# Fitting a helical minibinder to an ArsR-type domain

The chemical problem at this site is that polar and nonpolar groups lie side by side. The target, an HTH arsR-type domain-containing protein from Actinomycetota, presents helices that mix N38, S42, S52, Q53 and R59 with proline and alanines. Beside them, a β-hairpin sets V66, A73 and Y75 among the positive charges of R68 and K72. A binder has to cover the hydrocarbon without leaving buried polar groups unpaired.

All structures and binding effects here are inferred by computation, not observed in experiments.

Target sequence: MEPTEGQFDLAVDTFKLMADNTRLRIVWALLHGEHSVNELASHLLVNPAGVSQHLAKLRSARLVNVRRDGNKAFYSLPSGHVQQLVEHALFHADHVDDNYLEQCDETSHQVRGQR

Starting binder sequence: MDRKEIKKELIDEIDEEIDSAADKYNRALADEEVSEEEIERFSQYATSVLTKLWNIKKLLESIDN

The two are predicted to dock like this:
């Protein structure tokens, strides 16, 4: 099916928002479940003011959902599509890094303790 | 209450204050009726509060026993 012009615009916006190291790490942390700002700040070692600003941008683009419980907001991913996007990007990066670090020519041996 | 228990309670209180301040900030950012000038003032205030709480928490975490 042909994507609409609006769908291309939304996809471009999604990529633009993911083009930030801290925002990508926030979304990656949310793969494991919902989190509050303080939990994200503690896990990522990022000032909670910065986390809040990133979450606001992600929320306006519908890349995160928010649920409230008392005075706390808990953030989560809106769908498995966002999860898969982040996983595939990081999986690709892991493959590129492994190939670079492997130094190429030691024929099929992988140095790992658990295979 | 010994020193480790007091430290834990203080950190728990700071954690709750961080989340409460962050929620107020995020509500202001999402409110379409708040002007850009008001958002900037909220951002300056929220950044100051959250940074101070974060720094106090990090200091407490660095203290043994």
């Amino acid at each position: 099916m042909e994507p609409t012009e609006g769908q291309f615009d939304l996809a471009v916006d999604t990529f633009k928002l993911m083009a930030d190291n801290t925002r990508l790490r926030i979304v990656w942390a949310l793969l494991h479940g919902e989190h509050s700002v303080n939990e994200l700040a503690s896990h990522l070692l990022v000032n909670p003011a910065g986390v809040s600003q990133h979450l606001a941008k992600l929320r306006s683009a519908r890349l995160v959902n928010v649920r409230r419980d008392g005075n706390k907001a808990f953030y989560s991913l809106p769908s498995g599509h966002v999860q898969q996007l982040v996983e595939h990007a990081l999986f690709h990066a892991d493959h590129v890094d492994d190939n670079y670090l492997e130094q190429c020519d030691e024929t099929s041996h992988q140095v790992r303790g658990q295979r | 209450m010994d020193r480790k228990e007091i430290k834990k309670e203080l950190i728990d209180e700071i954690d709750e204050e961080i989340d409460s301040a962050a929620d107020k900030y995020n509500r202001a950012l999402a409110d379409e009726e708040v002007s850009e000038e008001e958002i900037e003032r909220f951002s300056q205030y929220a950044t100051s509060v959250l940074t101070k709480l974060w720094n106090i928490k990090k200091l407490l975490e660095s203290i043994d026993n």

The binder has 65 residues and meets the target with helices 1 and 2. Each mutant is built on the reference, the best design so far, and compared with it.

## Helix 1 and the hairpin

On a quick pass, I18Y with D23Y seems to hurt predicted binding badly. In the reference, binder I18 rests against the target's N38 and P48, while binder D23 forms a salt bridge with target R68. The mutant cannot be placed reliably. A ring may be too bulky at 18, or the salt bridge may be missed; this pair cannot tell us which.

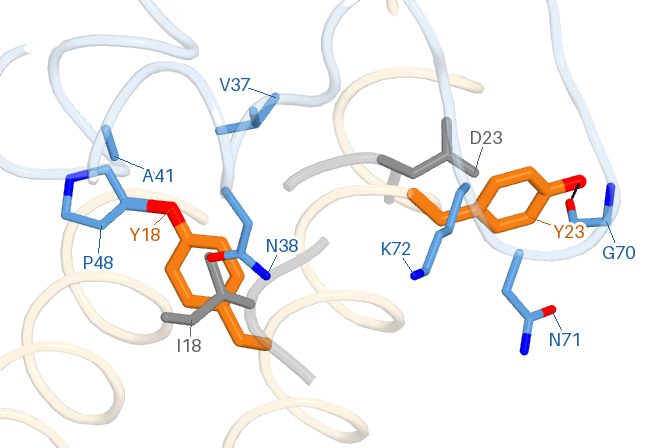
D23Y and I18Y near target N38, P48 and N71, with old side chains gray, new ones orange and target residues blue. These views use one predicted model apiece and draw its polar contacts as dashes; the text counts only contacts that most of the models share.

With D19E and D23K, the binder is predicted to bind far less tightly. Binder D19 hydrogen-bonds to the target's S36 and the backbone of V37 and N38, an arrangement that an extra methylene could spoil. Lysine at 23 would also bring a positive charge toward target R68. Both are plausible causes, but there is no trustworthy complex to inspect.

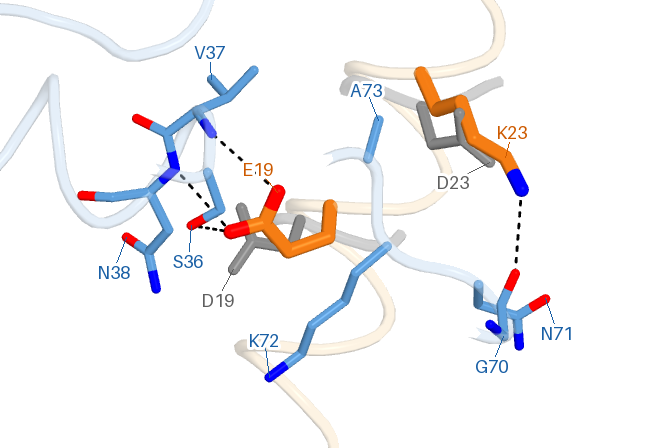
D19E and D23K near target S36, V37, N38 and K72.

The modelled interaction of the D23Y and N26M mutant gains strength over the reference. Binder Y23 gives up the salt bridge and lies against the target's V66, R68 and A73. Binder M26 trades a hydrogen bond to target Y75 for packing against L55, A56, R59 and Y75. Together they probably cover nonpolar surface that the short polar residues served poorly. Binder S20 also gains a backbone hydrogen bond to target N71, although binder D19 loses some contacts.

Both mutations are carried forward. Since Y23 is acceptable here, I18Y becomes the likelier problem in the first mutant.

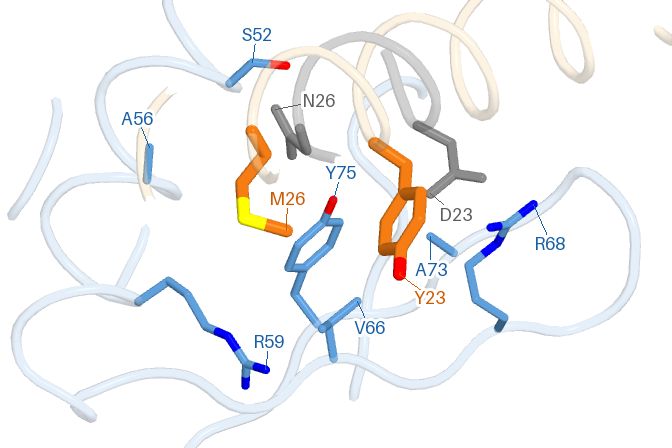
N26M and D23Y near target A56, R59, V66, R68, A73 and Y75.

## Contacts across the helical face

D15T with E16L looks neutral for predicted affinity. Binder D15 hydrogen-bonds to the target's N38, and threonine keeps a link there, now involving backbone. Leucine at 16 leans on target K72 as the glutamate does. Neither acid seems essential, and the reference stays.

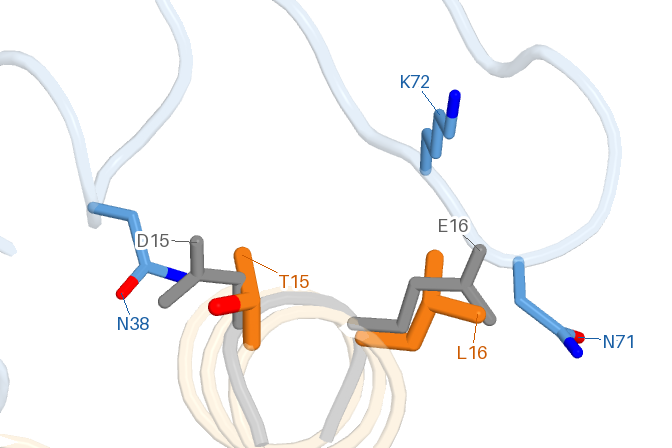
D15T and E16L near target N38, N71 and K72.

Predicted binding after M26F and K57E is worse than that of the reference. Binder F26 keeps the methionine's partners and adds target V66, so it shows no obvious defect. On helix 2, however, binder K57 donates hydrogen bonds to the target's N38 and S42, whereas glutamate only grazes N38. Losing that long donor may be the cost, though the rigid ring could contribute.

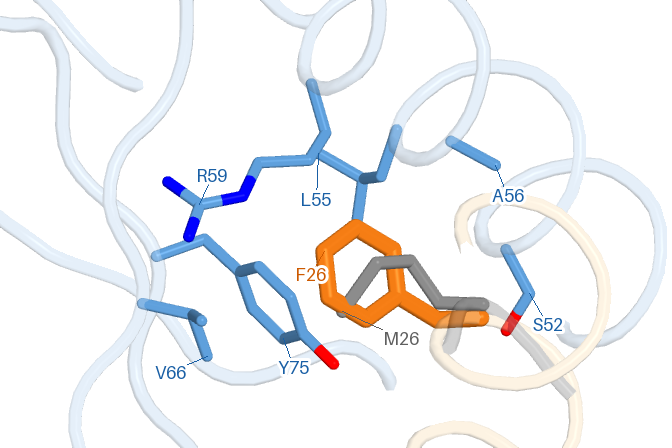
M26F near target L55, A56, R59, V66 and Y75.

At first look, D15G with A30G leaves predicted binding about where it is. Glycine at 15 gives up the hydrogen bond to target N38, and glycine at 30 loses alanine's contact with target A56 and R59. Meanwhile, binder E16 forms a salt bridge with target K72 and binder D19 regains its bond to the target's V37 backbone, perhaps compensating. Neither mutation is kept.

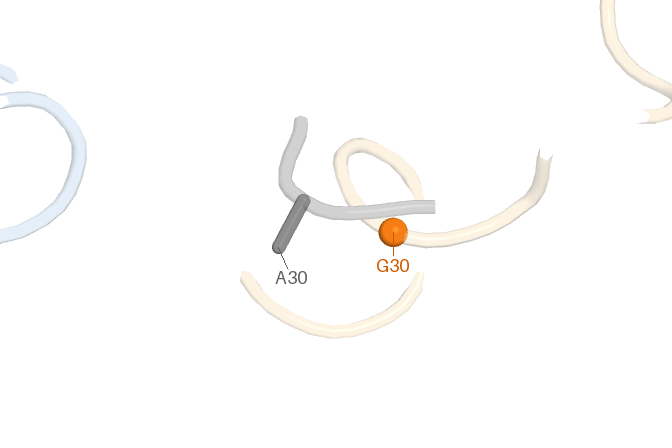
A30G, with the old binder laid onto the new pose and no target residue close enough to draw.

With D19H and L29S, the binder is expected to hold the target far less tightly. Binder D19 bonds to the target's N38 backbone, and binder L29 covers target Q53 and A56. No dependable pose emerges for the mutant. Histidine may be a poor substitute for a compact carboxylate at the start of a target helix, while serine offers little of leucine's hydrocarbon.

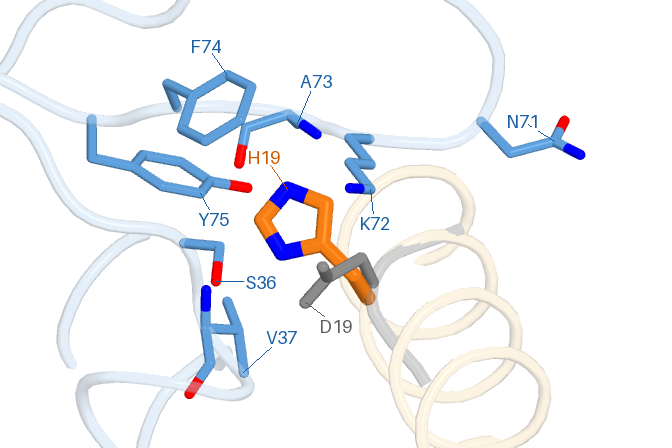
D19H, with the mutant laid onto the earlier design's pose, near target S36, V37 and K72.

The computed interaction of the W54Y and K57L mutant loses a great deal of strength. Binder W54 spreads its indole across the target's A41, S42 and P48. Tyrosine still reaches A41 and P48 and bonds to the S42 backbone, but offers a smaller face. Leucine at 57 cannot make lysine's hydrogen bonds and only brushes target N38. A new bond from binder K58 to target S42 apparently does not make up for these changes.

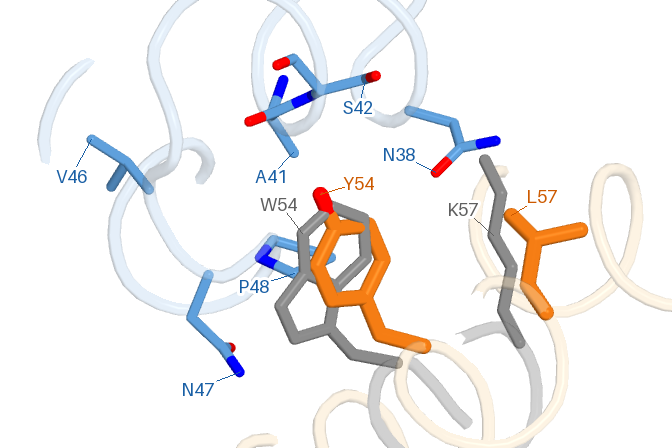
W54Y and K57L near target N38, A41, S42 and P48.

Y25H with A30G points to a loss of predicted affinity. Binder Y25 lies along the target's A49, S52 and Q53 and hydrogen-bonds to Q53. Histidine bonds to S52 instead and no longer reaches A49. Binder G30 again has no steady partner, but because A30G also appears in a neutral mutant, the smaller ring at 25 is the stronger suspect.

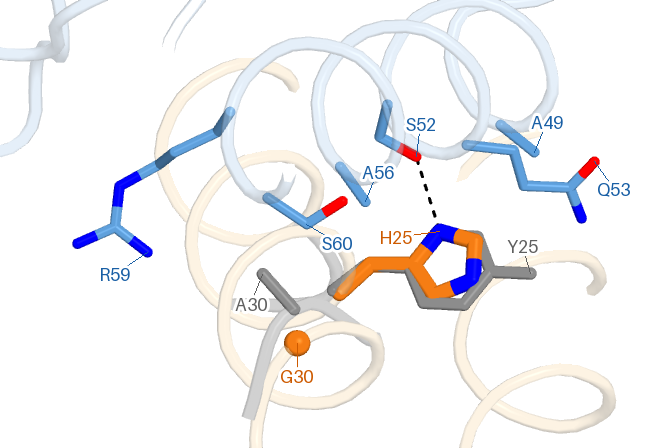
Y25H and A30G near target A49, S52, Q53, A56 and R59.

## The middle of helix 1

Predicted binding after S20D and A22G is better than that of the reference. Binder D20 keeps the backbone hydrogen bond to target N71 and adds a salt bridge with R68, so that arginine now has both an acid and the Y23 ring beside it. Glycine at 22 loses contact with target V37 but retains the backbone bond to S52.

Binder D19 also gains bonds to the target's V37 backbone and N38, while binder D15 and K57 lose theirs to N38. Removing the methyl at 22 may let the helix settle closer, though its share cannot be separated from the salt bridge's. Both mutations enter the reference.

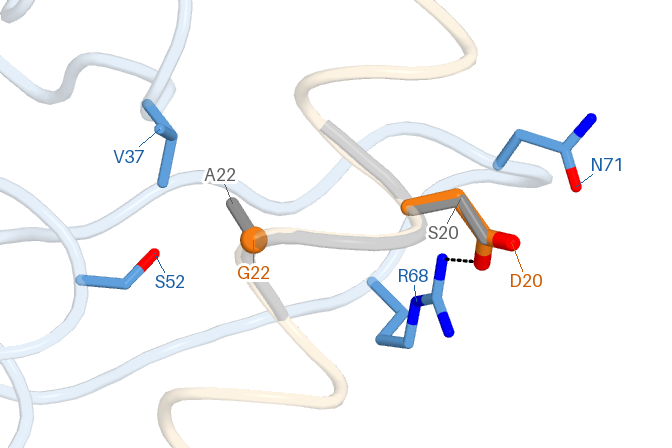
A22G and S20D near target V37, S52, R68 and N71.

A quick look at Y23F with L29F suggests much weaker modelled binding. Binder F23 retains tyrosine's contacts with the target's V66, R68 and A73. Binder F29 only skims target A56 and S60, where leucine sits against Q53 and A56, and binder Y25 loses its bond to target Q53. That points toward a poor fit at 29, without clearing the missing hydroxyl at 23.

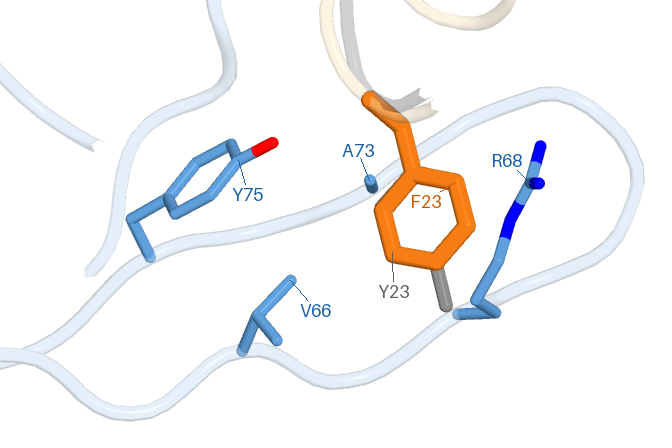
Y23F near target V66, R68, A73 and Y75.

With E16L and Y23M, the binder appears in the prediction to bind far less tightly. The mutations replace the glutamate beside target K72 and the ring over target V66, R68 and A73, and the mutant finds no convincing placement. E16L is tolerated alongside D15T in the previous reference, so the likelier explanation is that methionine cannot stand in for the flat ring at 23.

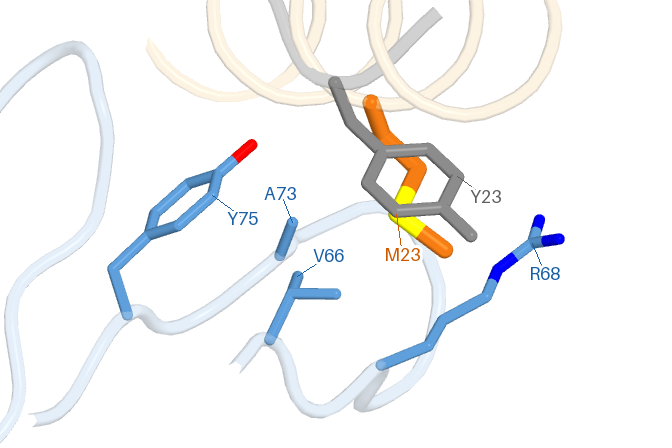
Y23M near target V66, R68, A73 and Y75.

## Helix 2 and the target's P48

The predicted interaction of the L50N and W54F mutant is far weaker than the reference's. Binder L50 covers the target's P48 and A49, and binder W54 spans target A41, S42, N47 and P48. The mutant's position is too uncertain to read contacts from. A polar amide and a smaller ring would presumably leave the proline less well covered.

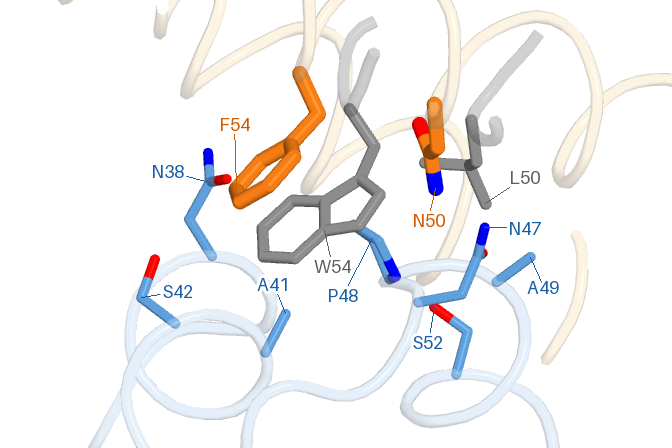
W54F and L50N near target A41, S42, N47, P48 and A49.

L50M with W54L signals a large drop in predicted affinity. Methionine at 50 preserves the contacts with target P48 and A49, but leucine at 54 reaches only P48. Binder D19 also loses its bonds to the target's S36 and V37 backbone. Tyrosine, phenylalanine and leucine at 54 all occur in poor mutants, which suggests that the indole's breadth matters, although none is tested alone.

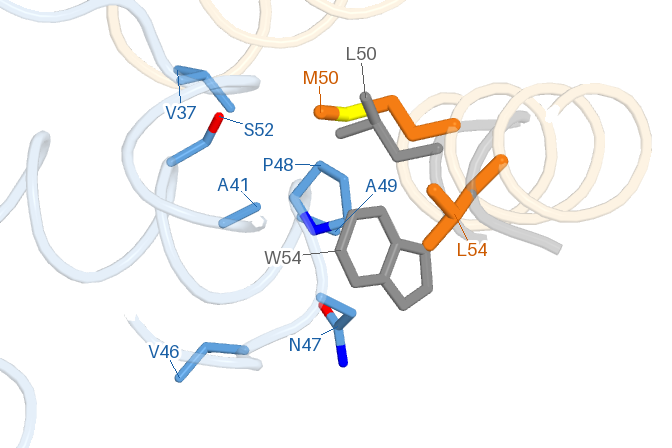
W54L and L50M near target A41, N47, P48 and A49.

## Helix 1 around the target's P48 and S52

Modelled binding after I18H and M26Y is far worse than that of the reference. Binder I18 contacts the target's N38 and P48, and binder M26 fits among target L55, A56, R59 and Y75. No reliable complex results. Both positions may resist a rigid ring with a polar group, consistent with the earlier I18Y mutant, but either mutation could be responsible.

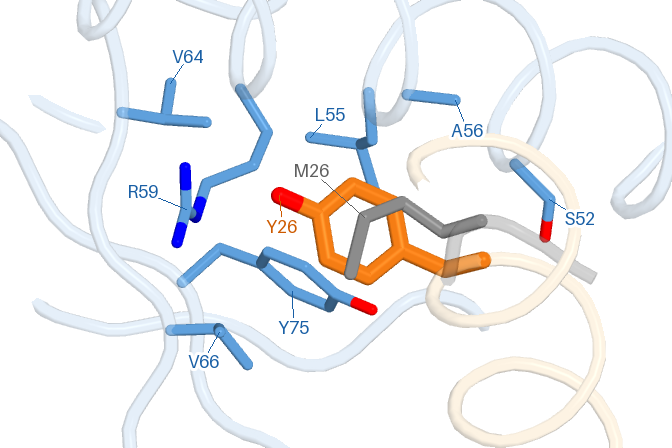
M26Y near target L55, A56, R59, V66 and Y75.

On first inspection, E16V with Y25E seems to cost a great deal of predicted binding. Valine at 16 touches target N71 instead of K72, and binder D20 loses its backbone bond to N71. Glutamate at 25 hydrogen-bonds to the target's S52 and Q53 but gives up the ring's packing against A49 and Q53. As with histidine, polar bonds seem a poor exchange for tyrosine's surface, though the valine may share the blame.

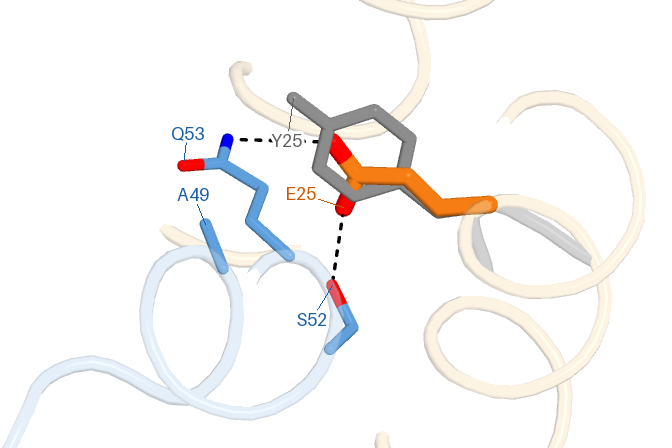
Y25E near target A49, S52 and Q53.

With D20Q and G22R, the binder is computed to bind far less tightly. Neutral glutamine cannot reproduce binder D20's salt bridge to target R68. Arginine adds a long side chain where the binder's backbone comes within hydrogen-bonding distance of target S52. Crowding is a reasonable guess, but the mutant yields no credible pose to check it against.

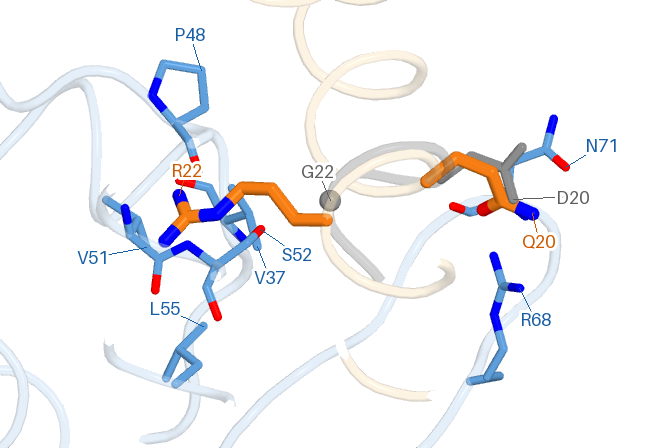
G22R and D20Q, with the mutant laid onto the earlier design's pose, near target V37, S52, R68 and N71.

## The whole interface

The best design carries S20D, A22G, D23Y and N26M. It is predicted to bind far better than the starting design, and its interface is modelled with confidence.

Final binder sequence: MDRKEIKKELIDEIDEEIDDAGYKYMRALADEEVSEEEIERFSQYATSVLTKLWNIKKLLESIDN

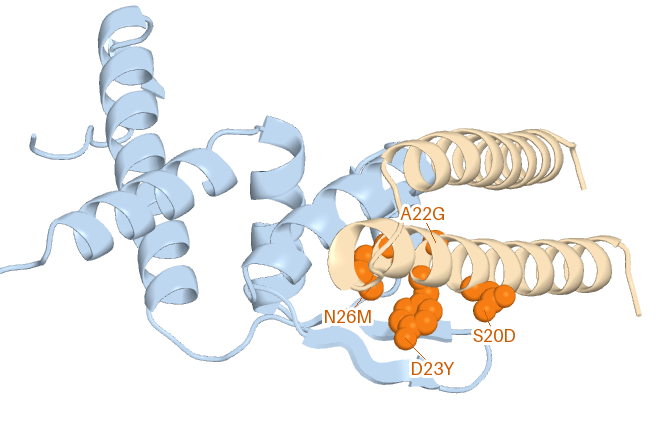
The final complex, with the target pale blue, the binder pale orange and side chains that differ from the start as orange spheres.

Because every mutant carries a pair of mutations, the preferences at single positions are inferences. On helix 1, the predictions favor tyrosine at 23 over the target's V66, R68 and A73, and flexible, nonpolar methionine at 26 among target L55, A56, R59 and Y75. They also favor tyrosine at 25 along target A49, S52 and Q53, flanked by aliphatic binder residues I18 and L29.

For polar contacts, they favor aspartate at 19 against the target's S36, V37 and N38, and aspartate at 20 for target R68, together with glycine at 22, where the backbones of the complex leave the binder close to target S52. On helix 2, they favor L50 and the broad ring of W54 around target P48, with K57 donating a hydrogen bond to target S42.

Binder positions 15 and 30 look more forgiving, and 16 can accept leucine. The predictions argue against rings at 18 and 29, bulk at 22, replacing the aspartate at 19, and giving up the large aromatic faces at 23, 25 and 54.